# Side-chain requirements of a minibinder against a clostridial S24 family peptidase

The target was an S24 family peptidase from Clostridia: MEDCVKETYDVGHLAPEQTDFGVRISGDSMEPLYHTGDVAWIQKKDSLANGEIGIFYLNGNTYIKELHDEPDGVYLISLNQKYRSIQVLESDAFKIFGKVIGKCKGAEISGFH

The starting design was a 72-residue minibinder: QFHYKIFFPKKYREPFEKAKEKVRGMSLEELEEFLLEALEELEEEEDDELWIRALMLAFLFQERREEERRRQ

This is the structural model for those sequences.
């Protein structure tokens, strides 16, 4: 339980000044830019521009993806091309939580395991 | 499988512990309903504390769902 959840840390020297929280990456859907163990730094935002990477809630899942708001729909796209894009539908429970504004390796966080 | 662990600035430690305590004992269905209510409140009122609470609940729900999947 403890090794699966990290609650809070003082990360002021590693995170951009506008950072509101960090998310530790697990999995390969955002490779080659993000790898397992990396921490993505998130700024609170209600909207993102096309091509920006954010953190989203969609129908029970929390995702780190690239946002594309196109004339034919809204899509969440993985940087790793082996993953299919996800279309956001009007009936979906969808929330933009914020924008990824930086990253670091988890080993660089003081006291982080 | 995608597991995300969340890291907050120290100022959010207390709100996060409150969120964990609040959802302890909820079923997965109850937690999802609670999360959806928090998301609705956030839609009606822009507030940083509502935003961070909804975010914390989203991650707690995802973690709980992954734990239940592993037990099966």
């Amino acid at each position: 339980m403890e090794d699966c959840v990290k609650e809070t840390y003082d990360v002021g020297h590693l995170a951009p000044e506008q950072t509101d929280f960090g998310v530790r990456i697990s999995g390969d859907s955002m490779e080659p830019l993000y790898h397992t163990g990396d921490v993505a730094w998130i700024q609170k935002k209600d909207s993102l521009a096309n091509g920006e990477i954010g953190i989203f809630y969609l129908n029970g899942n929390t995702y780190i993806k690239e946002l594309h708001d196109e004339p034919d729909g809204v899509y969440l796209i993985s940087l790793n091309q082996k993953y299919r894009s996800i279309q956001v539908l009007e009936s979906d429970a969808f929330k933009i939580f914020g924008k990824v504004i930086g990253k670091c390796k988890g080993a660089e966080i003081s006291g982080f395991h | 499988q995608f597991h995300y662990k969340i890291f907050f600035p120290k100022k959010y430690r207390e709100p996060f512990e409150k969120a964990k305590e609040k959802v302890r004992g909820m079923s997965l269905e109850e937690l999802e309903e609670f999360l959806l209510e928090a998301l609705e409140e956030l839609e009606e009122e822009e507030d940083d504390e509502l935003w961070i609470r909804a975010l914390m609940l989203a991650f707690l729900f995802q973690e709980r769902r992954e734990e239940e999947r592993r037990r099966q």

In the starting model, the binder's single strand paired with the target's strand at G22 to R24, while its second and third helices covered a largely hydrophobic surface including target F21, Y57 and F97, bordered by K44 and K95. All structures and effects described here were obtained by computational prediction, and none was measured. Each step mutated the best design so far, the template, and mutations were carried forward only when they improved on it.

## The paired strands and flanking helices

The first step made L36E in helix 2, where leucine had grazed target Y57 and A93. The variant's predicted binding paralleled the template's. The glutamate made no lasting contact, suggesting a peripheral position.

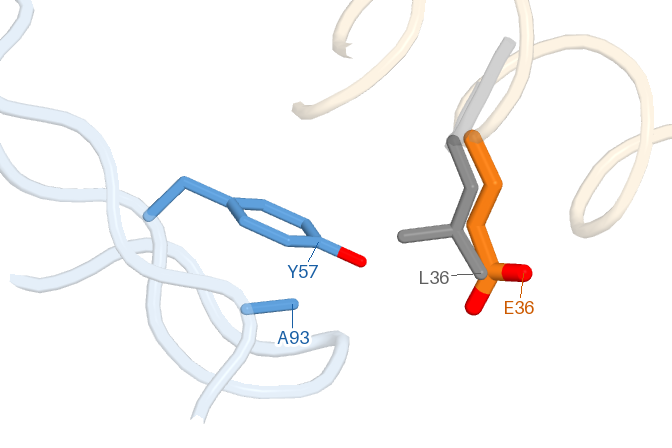
L36E beside target Y57 and A93, with the old side chain gray, the new one orange and target residues blue. These views use one predicted model apiece and draw its polar contacts as dashes; only those that persist from model to model count as bonds in the text.

Step 2 combined H3S in the strand with A58P and F59N in helix 3. H3 had brushed target R24 and S26, A58 had rested on F97, and F59 on V23 and T62. One would expect this variant to bind more weakly than the template. It could not be placed reliably. Proline may have distorted the helix and asparagine removed hydrophobic surface, but the effects were not separated.

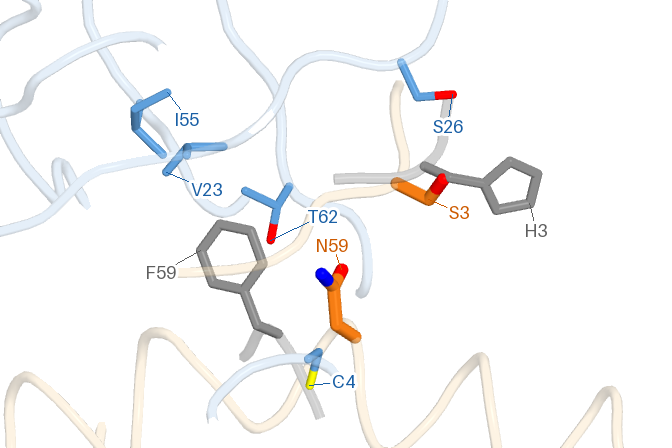
H3S and F59N with target V23, S26, I55 and T62.

Step 3 introduced K5E at a strand position whose backbone hydrogen-bonded to target R24. The variant was predicted to associate more readily and became the template. E5 kept that bond, packed against R24 and formed salt bridges with target K6 and R24. Reversing the charge probably suited these basic neighbours, although some helical packing was lost.

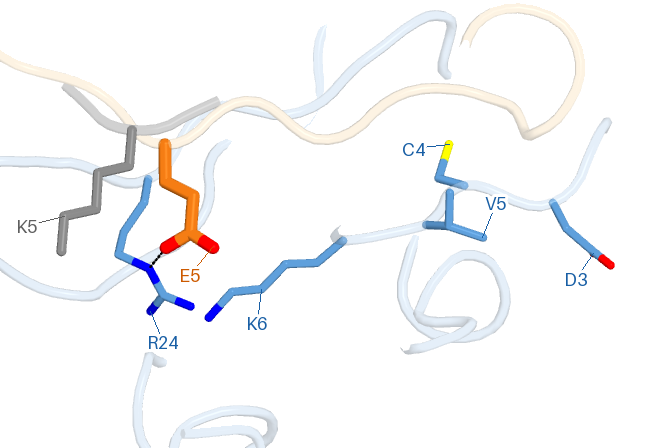
K5E with target K6 and R24.

Step 4 made F8K in the loop after the strand, where phenylalanine had lightly touched target D3 to V5 and F21. In the model, this seemed to hurt binding. Lysine only skimmed target T8 and Y9, and helical packing increased, so the contacts did not explain the decline.

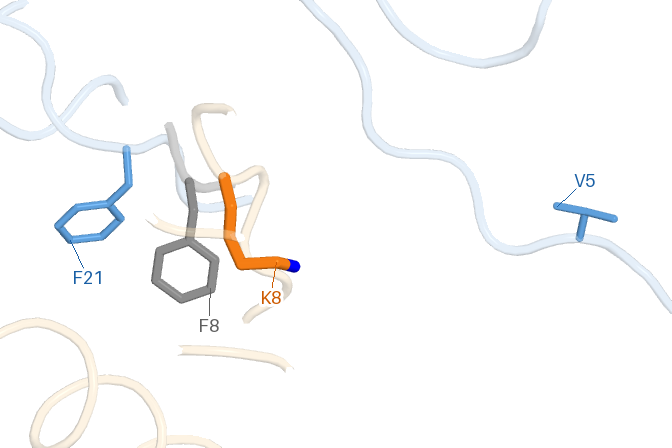
F8K with target V5 and F21.

Step 5 paired F8V, at the same loosely engaged position, with Y4L in the strand. Y4 had packed against target V23 and T62 and hydrogen-bonded to the I64 backbone. Predicted binding matched the template's. L4 merely brushed target C4, while V8 formed backbone hydrogen bonds with target K6 and T8, so gains may have offset losses.

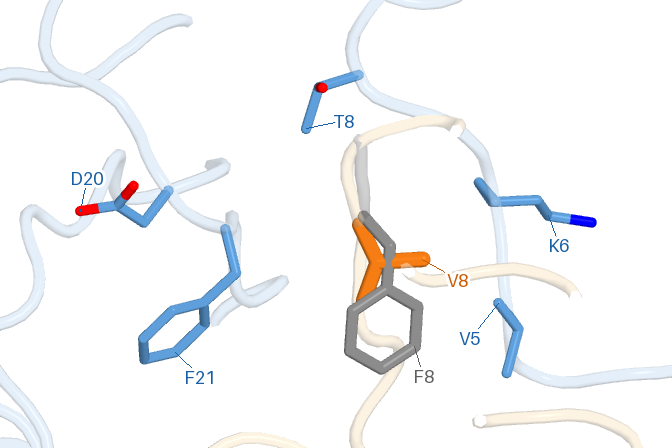
F8V with target K6, T8 and F21.

## The binder's N-terminal segment and the target's sheet

Step 6 combined F2D, H3F and W51F. F2 had lacked a stable partner and H3 had grazed target R24 and S26, while W51 in helix 3 had lain against target F21 and K44 and hydrogen-bonded to the F97 backbone. Tighter binding was expected, and all three mutations were retained. D2 made a backbone bond with target S26 and a salt bridge with K65. F3 covered target V23, I55 and T62, and F51 met F21, K44 and F97. Longer strand pairing plausibly helped, though no single mutation could be credited.

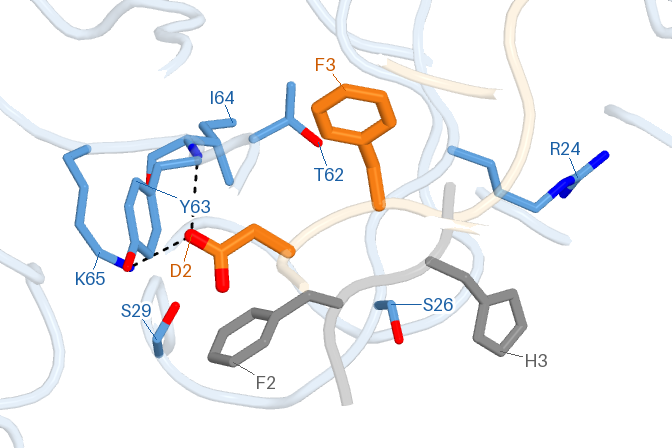
H3F and F2D with target S26, T62 and K65, the old binder laid onto the new pose.

Step 7 made I6T, F7H and L42T. In the strand, I6 had skimmed target K6 and G22, and F7 had nestled among K6, G22, V23, R24, V39 and I109. L42 in helix 2 had leaned on target K95. Predicted binding fell far below the template's. T6 remained marginal, T42 hydrogen-bonded to K95, and H7 retained only G22. Lost hydrophobic packing at position 7 was a likely contributor.

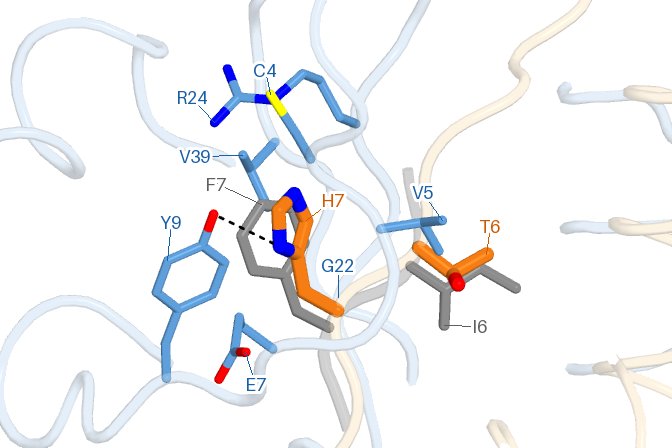
F7H and I6T with target G22, R24 and V39.

Step 8 introduced L39H in helix 2, where leucine had packed against target Y57 and K95. One would expect weaker binding from this variant. Histidine touched the same residues, leaving the cause unclear, though a polar ring may fit less well between tyrosine and lysine's aliphatic stem.

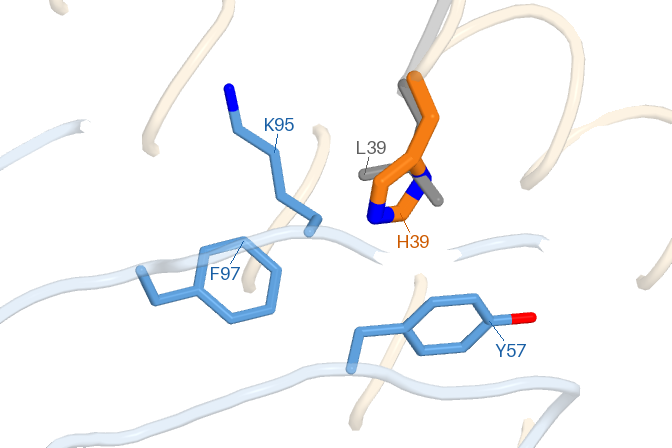
L39H with target Y57, K95 and F97.

Step 9, D2M, replaced the aspartate that had engaged target S26, Y63, I64 and K65. The variant was modelled to associate as readily as the template. Methionine kept only the S26 backbone bond, while binder F3 gained packing on Y63 and I64. The salt bridge thus appeared dispensable or readily compensated.

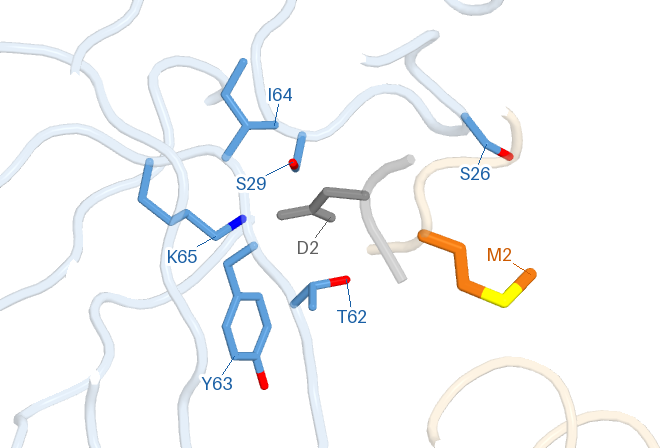
D2M with target S26, Y63, I64 and K65.

Step 10 made P9R in the loop, where proline had made glancing contact with target Y9 and D20. This seemed not to matter for predicted binding. Arginine hydrogen-bonded to the target's T19 backbone, perhaps too exposed an interaction to add much.

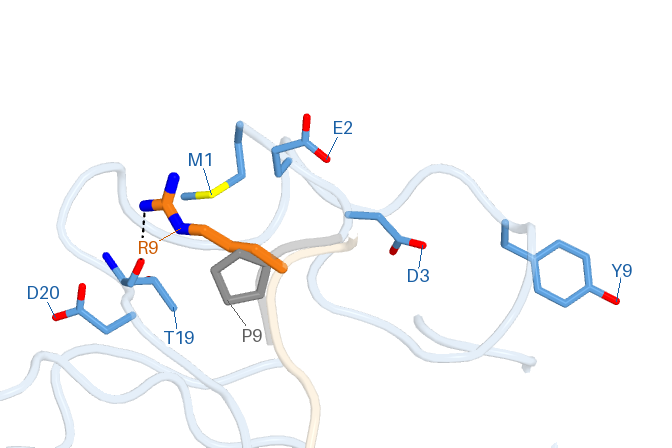
P9R with target Y9, T19 and D20.

Step 11 made F7T alone, replacing the ring that had lain against target V23, V39, I109 and their neighbours. In computed binding, the variant underperformed the template. Threonine kept target G22 and gained hydrogen bonds to T8, but these evidently did not make up for the lost nonpolar contacts.

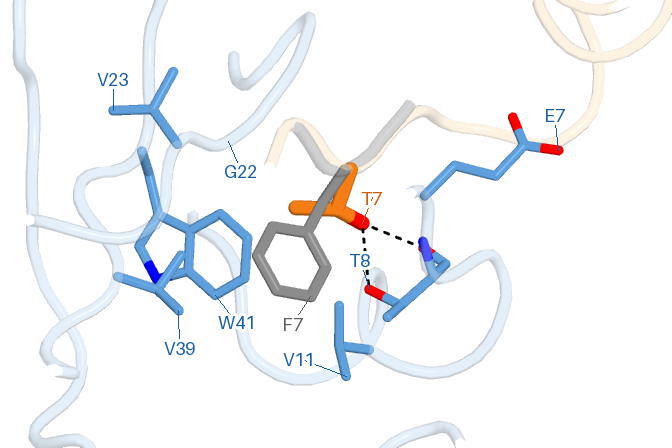
F7T with target T8, G22, V23 and V39.

Step 12 combined F7I, at that same site, with Y4L. Y4 had by then lain along target R24 to S26, bonded to the R24 backbone. The variant was expected to bind more tightly and became the template. I7 kept the G22 backbone bond and packed on target V39, L4 settled among V23, I25, T62, Y63 and I64, and binder D2 shifted toward target G27 and D28. Aliphatic side chains apparently suited both sites. Y4L had been part of a neutral pair in step 5, but on another template, so neither mutation was isolated.

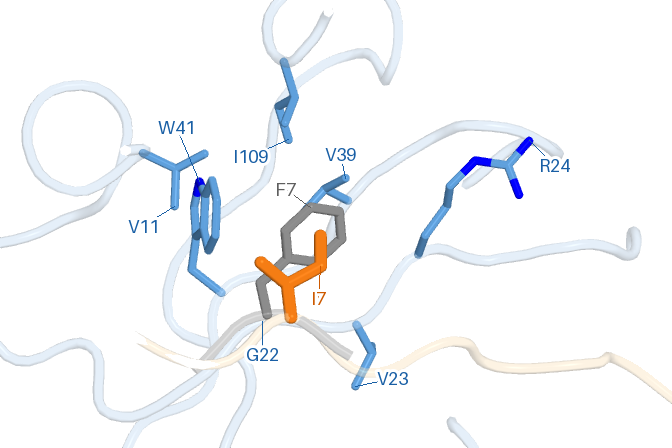
F7I with target G22, V39 and I109.

## Helix 3 and the surface around target F97

Step 13 introduced F51Q, where phenylalanine had contacted target F21, K44 and F97. The variant was predicted to associate less readily. Glutamine offered only a hydrogen bond to K44, suggesting that packing on the two target rings mattered more.

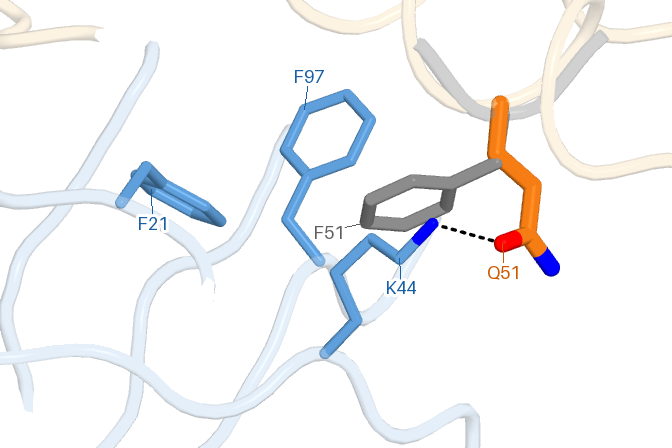
F51Q with target F21, K44 and F97.

Step 14 replaced the same phenylalanine through F51M and added A58K, where alanine had sat against target F97. The pair seemed to hurt modelled binding severely, and no dependable bound structure emerged. A long, charged lysine may not have fitted where alanine did, although methionine could also have contributed.

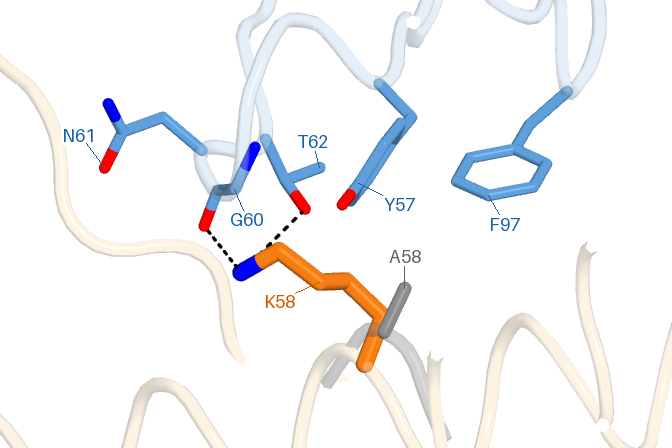
A58K with target Y57, T62 and F97.

## The target's loops and adjoining strands

Step 15 made R13Q in helix 1, where arginine had held no persistent contact. The variant outperformed the template in predicted binding and replaced it. Q13 hydrogen-bonded to the backbone of target S110, and binder K10 gained packing on H113. The shorter, neutral side chain may have let the target's C-terminal tail settle against the helix.

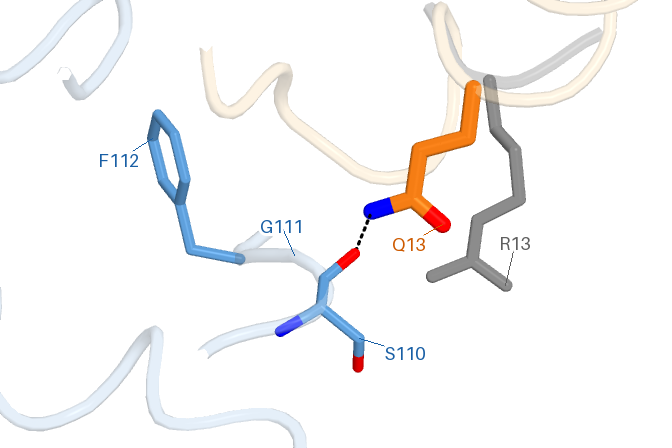
R13Q with target S110, G111 and F112.

Step 16, E43D, shortened a helix 2 residue that had no regular target partner. One would expect the variant to bind about as tightly as the template. D43 formed a salt bridge with target K95, but binder K10 lost its packing on H113, possibly cancelling any benefit.

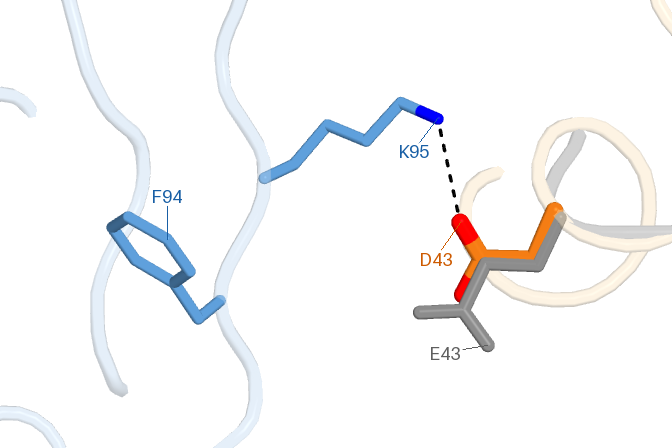
E43D with target F94 and K95.

Step 17 combined D2S, A54W and F59D. D2 had engaged target S26 to S29, while in helix 3, A54 had grazed target F97 and F59 had covered V23 and T62. The variant was predicted to associate far less readily, and its placement was uncertain. Burying a charge at 59 or crowding position 54 could each have been responsible.

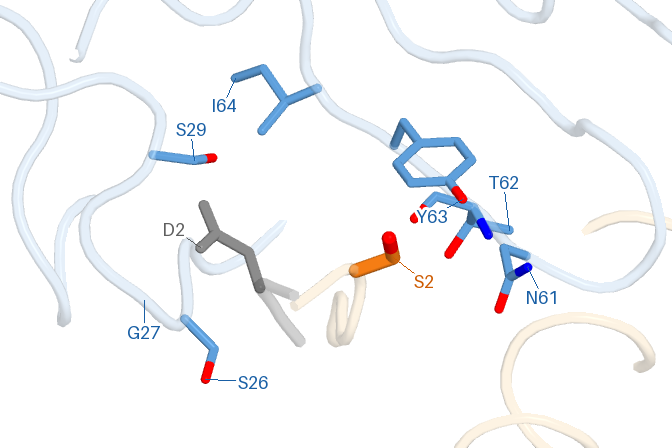
D2S with target S26, G27 and S29.

Step 18 made R65Q in helix 3, where arginine had hydrogen-bonded to target N61 and the G60 backbone. This seemed to make little difference to computed binding. Glutamine scarcely reached either residue, implying that those bonds contributed little.

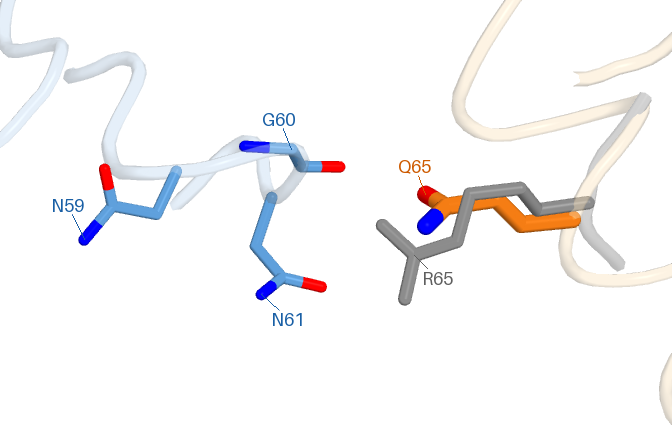
R65Q with target N59, G60 and N61.

## What the predictions favored

The best design came from step 15, carried F2D, H3F, Y4L, K5E, F7I, R13Q and W51F, and was predicted to bind far better than the starting design: QDFLEIIFPKKYQEPFEKAKEKVRGMSLEELEEFLLEALEELEEEEDDELFIRALMLAFLFQERREEERRRQ

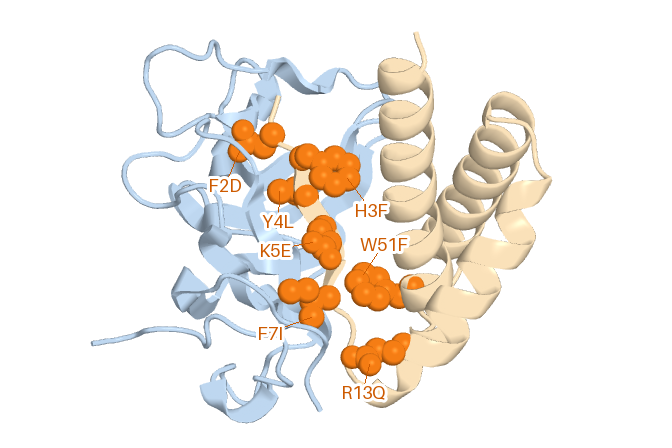
The final complex, with the target pale blue, the binder pale orange and side chains differing from the start as orange spheres.

The predictions favored a binder strand paired with target G22, R24 and S26. Along it, they preferred glutamate to lysine at position 5, beside target R24, and a hydrophobic residue at 7, facing V39 and I109. Leucine at 4, against target I25 and I64, worked together with isoleucine at 7. In helix 1, glutamine at 13 was preferred to arginine beside the target's tail.

Across the other helices, the predictions favored nonpolar packing: leucine at 39 against target Y57, an aromatic ring at 51 against F21 and F97, and, on the weaker evidence of combined mutations, alanine at 54 and 58 and phenylalanine at 59. They disfavored polar replacements at 7, 39 and 51, lysine at 8, and combinations that put proline, bulk or charge into the contact face of helix 3. Binder positions 2, 9, 36, 43 and 65 tolerated the single mutations tried, and adding or removing polar contacts there left predicted binding about the same.